The target is a DUF86 domain-containing protein from Cyanobacteriota.

Target sequence: MSGDKDLIYLHHILECIEVVEGYTAKGKDDFFNNTLVQDGVLRRLQIMAESTQRLSDRLKAQAPNVDWRALSGFRNILVHDYLGGISLSRVWDAVENNLPILKQEVQLMLNDFGKGEV

Starting antibody Fv, numbered sequentially along each chain: VH: QVQLQQSGPELVRPGVSVKISCKGSGYTSDDYAMHWVKQSHAESLEWIGVIFTYDGSTNYNQKFKDKATMTVDISSSTAYLELARLTSEDSAIYYCARSSPFVLLMEYWGQGTLVTVSS VL: DIVMTQTPKFLLVSAGDKVTITCKASQSARQRLTWYQQKPGQSPKLLIYYASTRYAGVPDRFTGSGYGTDFTFTISTVQAEDLAVYFCQQSNSLPYTFGGGTKVEIK

Predicted complex (target, then binder):
Amino acid sequence: MSGDKDLIYLHHILECIEVVEGYTAKGKDDFFNNTLVQDGVLRRLQIMAESTQRLSDRLKAQAPNVDWRALSGFRNILVHDYLGGISLSRVWDAVENNLPILKQEVQLMLNDFGKGEV
Amino acid sequence: QVQLQQSGPELVRPGVSVKISCKGSGYTSDDYAMHWVKQSHAESLEWIGVIFTYDGSTNYNQKFKDKATMTVDISSSTAYLELARLTSEDSAIYYCARSSPFVLLMEYWGQGTLVTVSS
Amino acid sequence: DIVMTQTPKFLLVSAGDKVTITCKASQSARQRLTWYQQKPGQSPKLLIYYASTRYAGVPDRFTGSGYGTDFTFTISTVQAEDLAVYFCQQSNSLPYTFGGGTKVEIK
Repeated sequence: MSGDKDLIYLHHILECIEVVEGYTAKGKDDFFNNTLVQDGVLRRLQIMAESTQRLSDRLKAQAPNVDWRALSGFRNILVHDYLGGISLSRVWDAVENNLPILKQEVQLMLNDFGKGEV
Repeated sequence: QVQLQQSGPELVRPGVSVKISCKGSGYTSDDYAMHWVKQSHAESLEWIGVIFTYDGSTNYNQKFKDKATMTVDISSSTAYLELARLTSEDSAIYYCARSSPFVLLMEYWGQGTLVTVSS
Repeated sequence: DIVMTQTPKFLLVSAGDKVTITCKASQSARQRLTWYQQKPGQSPKLLIYYASTRYAGVPDRFTGSGYGTDFTFTISTVQAEDLAVYFCQQSNSLPYTFGGGTKVEIK
């Protein structure tokens, strides 16, 4: 709603991405065999989605290259629902292939705050 | 591995409509973004718009808003582009292109569908 | 709409030459600029995004730079398989817009 906290929520999103990178540093096999890592990653992705929901509409309109619905509703992208659960393979795919690109976008937005362009 | 297969070429007369399909495989997500791009000749690419499969919402290039209708069928993993009231200016190759979640990069492209409008 | 002006329109070069392509935006695209390669008879292929980040599997000879309105794409040592049309595209504002393309031919 209000844009006065956008900088705070962008930093929260970046922190979530960095924490997930740390949790998954041992790679794919560790992620699939380590329930603690799985739960930590899922929790951080939830916090990321919540922070995205709090970003202002003004900021979101300035970044039409971002799928804001996907970020806000992350579990709808990550769930492959035979039994109503979270698909770990979908979570890993997002971590490996999508978060690095999102991290660059978030850094770009944060740099724009530093330049006064946002 | 993500693959996009488009419907075959269309040879049509002016004034009719055509509906192009783009079927995706190699992913199980029911949530993605599909772009459509027009190539009139080798050096002319135009973005038509994007459709989000989650809720069917769209962002159209205003230039194509009265020409093009984008839809999706989630159950078949197929996106559609309908082009209305065709003229010779609509003769082109039409591409679908899929983004991965979060950032709308056109990462995966279909092979293109040639539409030829002849009198 | 952000108009993307791409120069040159055509390059005829020898294998081993350096190719430089420029893209100018009518308004700032920040870093939200993408470069594509389209080989004859093929669909476009994403090479570089965010002005300078190579997409996975893209050889090191392809580089990009720029911010705002002025962007540069370079092939450091062109090879025969690099014969293609190259396009820039901005995603900073809707509608997304493409440059007019640069055809690179190898003699």

All complexes described here are computer models, so both structures and binding outcomes are predictions rather than measurements.

The first candidate, VH D31N, leaves predicted binding about where it was. The CDR-H1 aspartate only grazes target I77, and the asparagine only grazes target A70, so this charge seems dispensable. Neighboring VH D30 gains a salt bridge to target R90, but the starting design remains the running best.

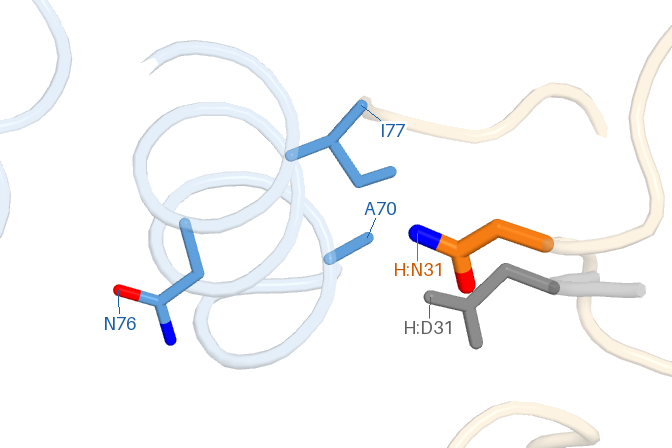
VH D31N near target A70, N76 and I77, with the old side chain gray, the new one orange and target residues blue. In every panel, a dashed line is a polar contact in that particular model; only those that persist from model to model count as bonds in the text.

VL N92Y makes no appreciable difference to computed binding and is not kept. In CDR-L3, the larger tyrosine brushes target Q62 and P64 just as lightly as the asparagine does. Nearby, VL R32 trades its contacts with target A63 and N65 for a salt bridge to D112.

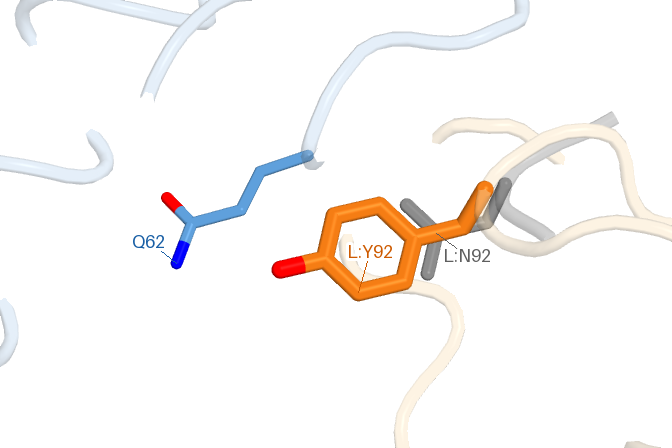
VL N92Y beside target Q62.

With VH D55Q, predicted binding holds steady. The CDR-H2 aspartate forms a salt bridge with target R69, which the neutral glutamine merely skims, and VL R30 and R32 also shed some contacts. The bridge apparently adds little, perhaps because water competes for both charges. The running best is unchanged.

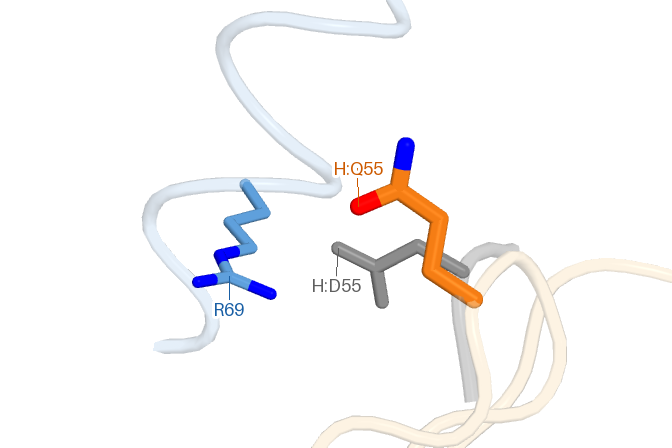
VH D55Q beside target R69.

VL Y49S is predicted to destabilize the complex greatly and is dropped. This framework tyrosine rests against I101 on a target helix, which the short, polar serine hardly reaches. In CDR-H3, VH F102 and L104 also lose their packing on target A70 and V66, respectively. The ring probably both covers a hydrophobic patch and helps support that loop.

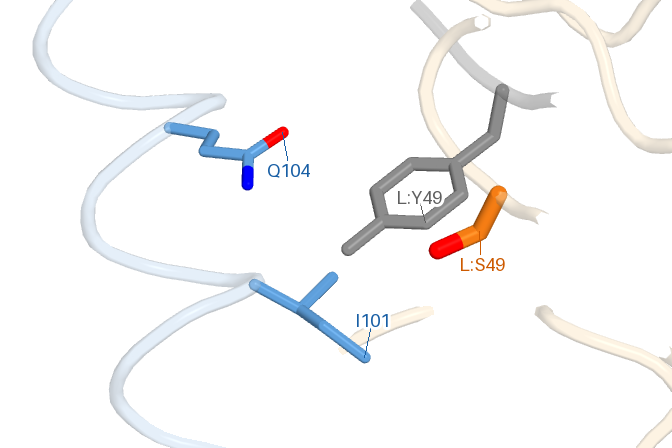
VL Y49S with target I101 and Q104.

VH Y54H is expected neither to help nor to hurt, so it is set aside. The CDR-H2 tyrosine lies against target R69 and hydrogen-bonds to N76. Histidine keeps the packing without the bond, while VH T28 picks up a backbone hydrogen bond to target R90.

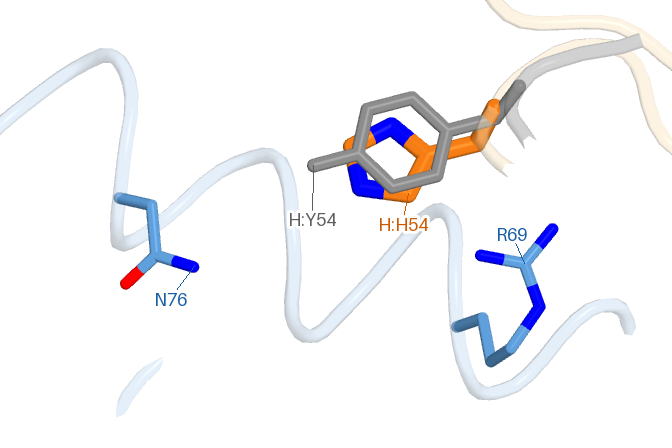
VH Y54H with target R69 and N76.

For VH F102V, computed binding goes down sharply, and the mutation is discarded. The CDR-H3 phenylalanine nestles among target A70, L71, N98 and L102, while its backbone hydrogen-bonds to that of target D67. The valine variant cannot be docked reliably, so its contacts are unknown. A short, branched side chain likely leaves this largely nonpolar pocket underfilled.

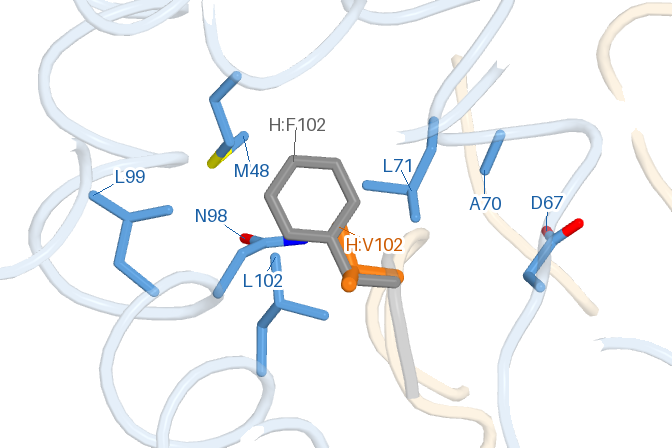
VH F102V at the site formed by target residues including D67, A70, L71, N98 and L102.

VH Y54W has essentially no effect on predicted binding and is not adopted. Like histidine, tryptophan stays against target R69 and gives up the hydrogen bond to N76. Together, these variants suggest that aromatic rings of different sizes serve equally well here and that the hydroxyl is optional.

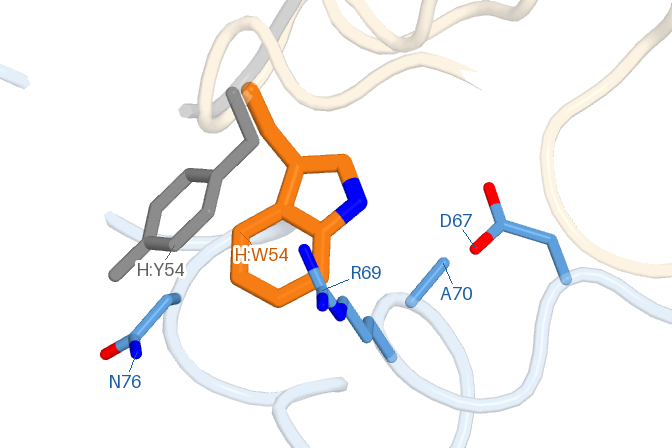
VH Y54W with target D67, R69, A70 and N76.

Computed binding stays level with VH S29F. The CDR-H1 serine hydrogen-bonds to target R90, whereas phenylalanine finds no lasting partner on the target. That bond seems to matter little, and the running best stands.

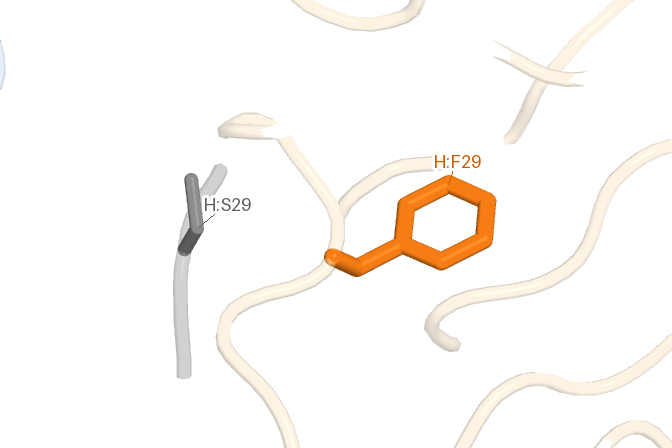
VH S29F with the old binder laid onto the new pose, where no target residue is close enough to be drawn.

VH E107M leaves the predicted stability of the complex much the same. The CDR-H3 glutamate makes no persistent contact with the target. Methionine just reaches target I101, probably too lightly to bury much surface, and VH F102 loses its packing on target A70. The mutation is not carried forward.

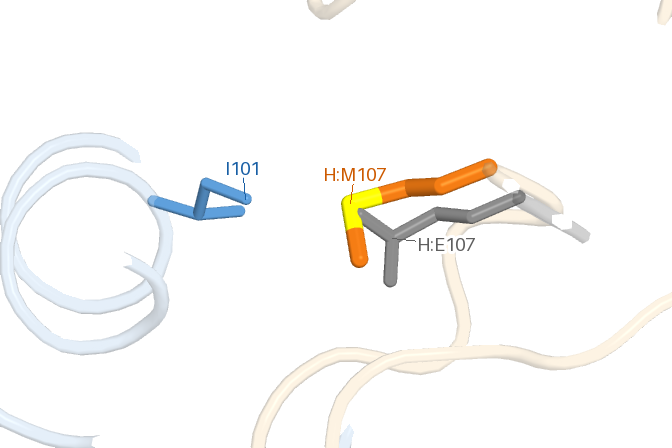
VH E107M near target I101.

Predicted binding is far weaker with VL L94G, which is rejected. The CDR-L3 leucine sits against P64 in a target loop, and no trustworthy pose emerges for the glycine variant. Removing the side chain presumably uncovers the proline ring and may also make CDR-L3 more flexible.

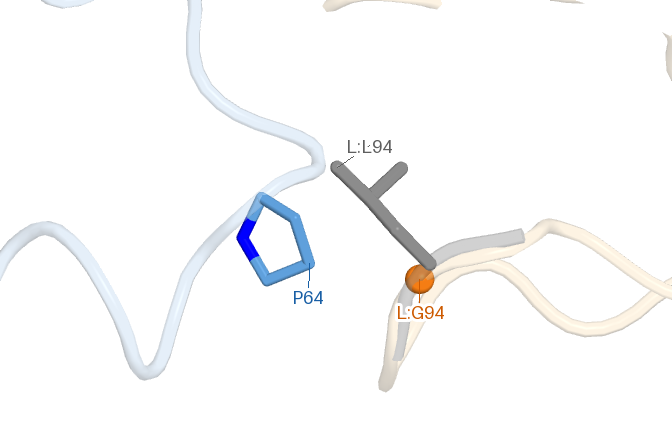
VL L94G beside target P64.

VH S100R is expected to help and joins the running best. The CDR-H3 serine scarcely meets target N98, while arginine extends far enough to lie against target N97. A long side chain with a polar tip plausibly suits this polar stretch of helix. The gain comes even though VH F102 loses its packing on target L102.

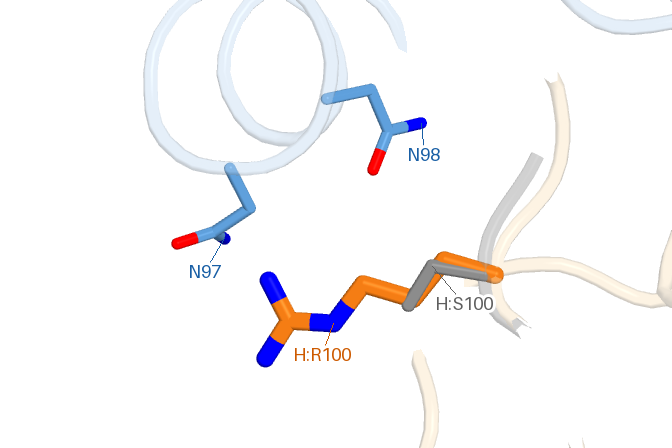
VH S100R with target N97 and N98.

VH P101R, tried on top of VH S100R, is predicted to stabilize the complex and is carried forward too. Proline has only a glancing contact with target N98. Arginine packs against target I77 and hydrogen-bonds to N98 through its own backbone, which now has the amide hydrogen that proline lacks. Both reach and backbone chemistry may contribute.

Contacts also shift elsewhere. VH Y54 settles on target A70, VL S28 hydrogen-bonds to target E117, and VL R30 packs against target D112. Meanwhile, VH D31 leaves target I77, and VL R32 loses its packing on target A63 and its hydrogen bond to N65.

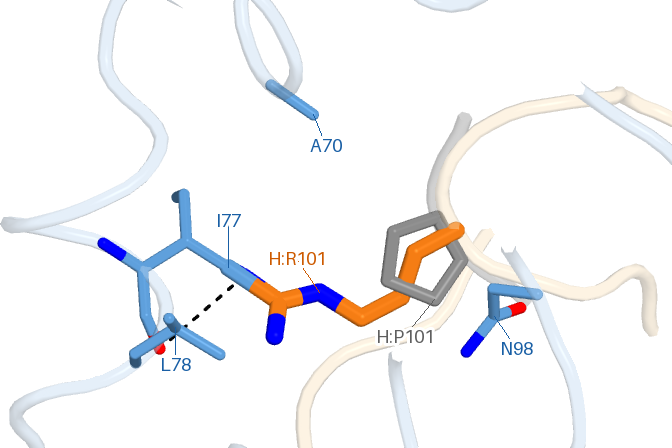
VH P101R with target A70, I77, L78 and N98.

VH V103I brings no real change in computed binding, so the running best keeps its valine. That CDR-H3 residue already rests on target I101. Isoleucine also reaches target L102 and E105, while the hydrogen bond from VL S28 to target E117 disappears. Broader contact does not necessarily mean stronger predicted binding.

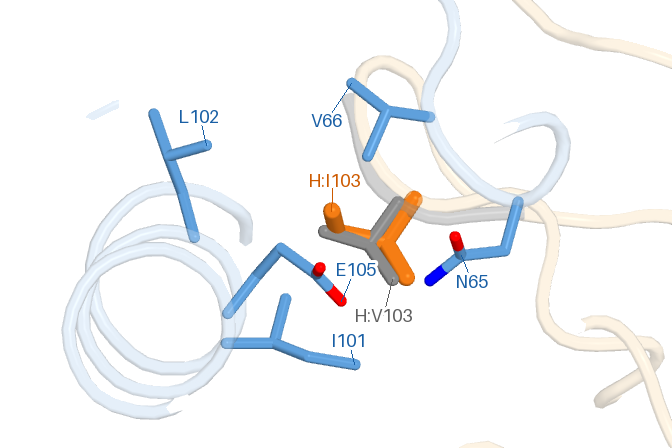
VH V103I with target N65, V66, I101, L102 and E105.

VL R32N is expected to hurt badly and is not retained. In the running best, this CDR-L1 arginine forms salt bridges with E105 and D112 along a target helix. The asparagine variant has no dependable pose, but a shorter, neutral side chain would likely be unable to span or complement this acidic patch.

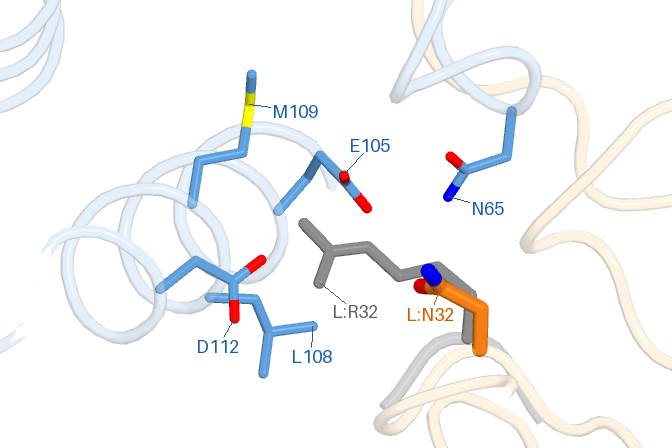
VL R32N with target N65, E105, L108, M109 and D112.

The best design overall is VH S100R+P101R, with a confidently modeled interface and much stronger predicted binding than the start.

Final sequence: VH: QVQLQQSGPELVRPGVSVKISCKGSGYTSDDYAMHWVKQSHAESLEWIGVIFTYDGSTNYNQKFKDKATMTVDISSSTAYLELARLTSEDSAIYYCARSRRFVLLMEYWGQGTLVTVSS VL: DIVMTQTPKFLLVSAGDKVTITCKASQSARQRLTWYQQKPGQSPKLLIYYASTRYAGVPDRFTGSGYGTDFTFTISTVQAEDLAVYFCQQSNSLPYTFGGGTKVEIK

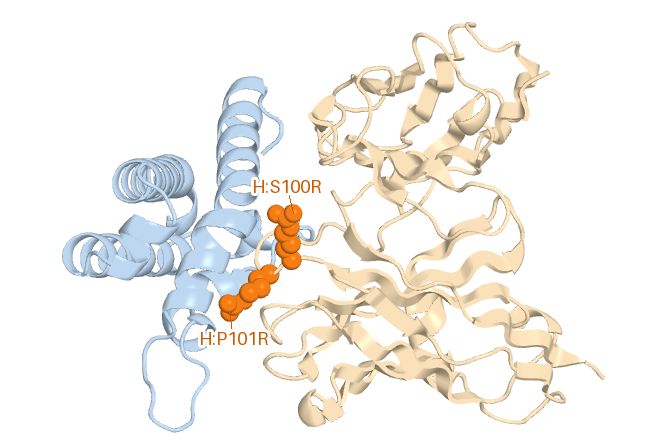
The final complex, with the target pale blue, the binder pale orange and side chains that differ from the start shown as orange spheres.

For this target, the predictions favor a large aromatic at VH 102, set among target A70, L71, F74 and N98. They also favor tyrosine at VL 49 over target I101, leucine at VL 94 against target P64, and a long, positive side chain at VL 32 facing target E105 and D112. Smaller replacements at these four positions are best avoided, since each one tried greatly weakens predicted binding.

Arginines are favored at VH 100 and 101, where they reach target N97 and I77, respectively, and the backbone of VH 101 can bond to target N98. Either valine or isoleucine suits VH 103, and any of the tested aromatics suits VH 54. The substitutions tried at VH 29, 31, 55 and 107 and at VL 92 make little computed difference, so adding bulk that only skims the target offers no predicted advantage.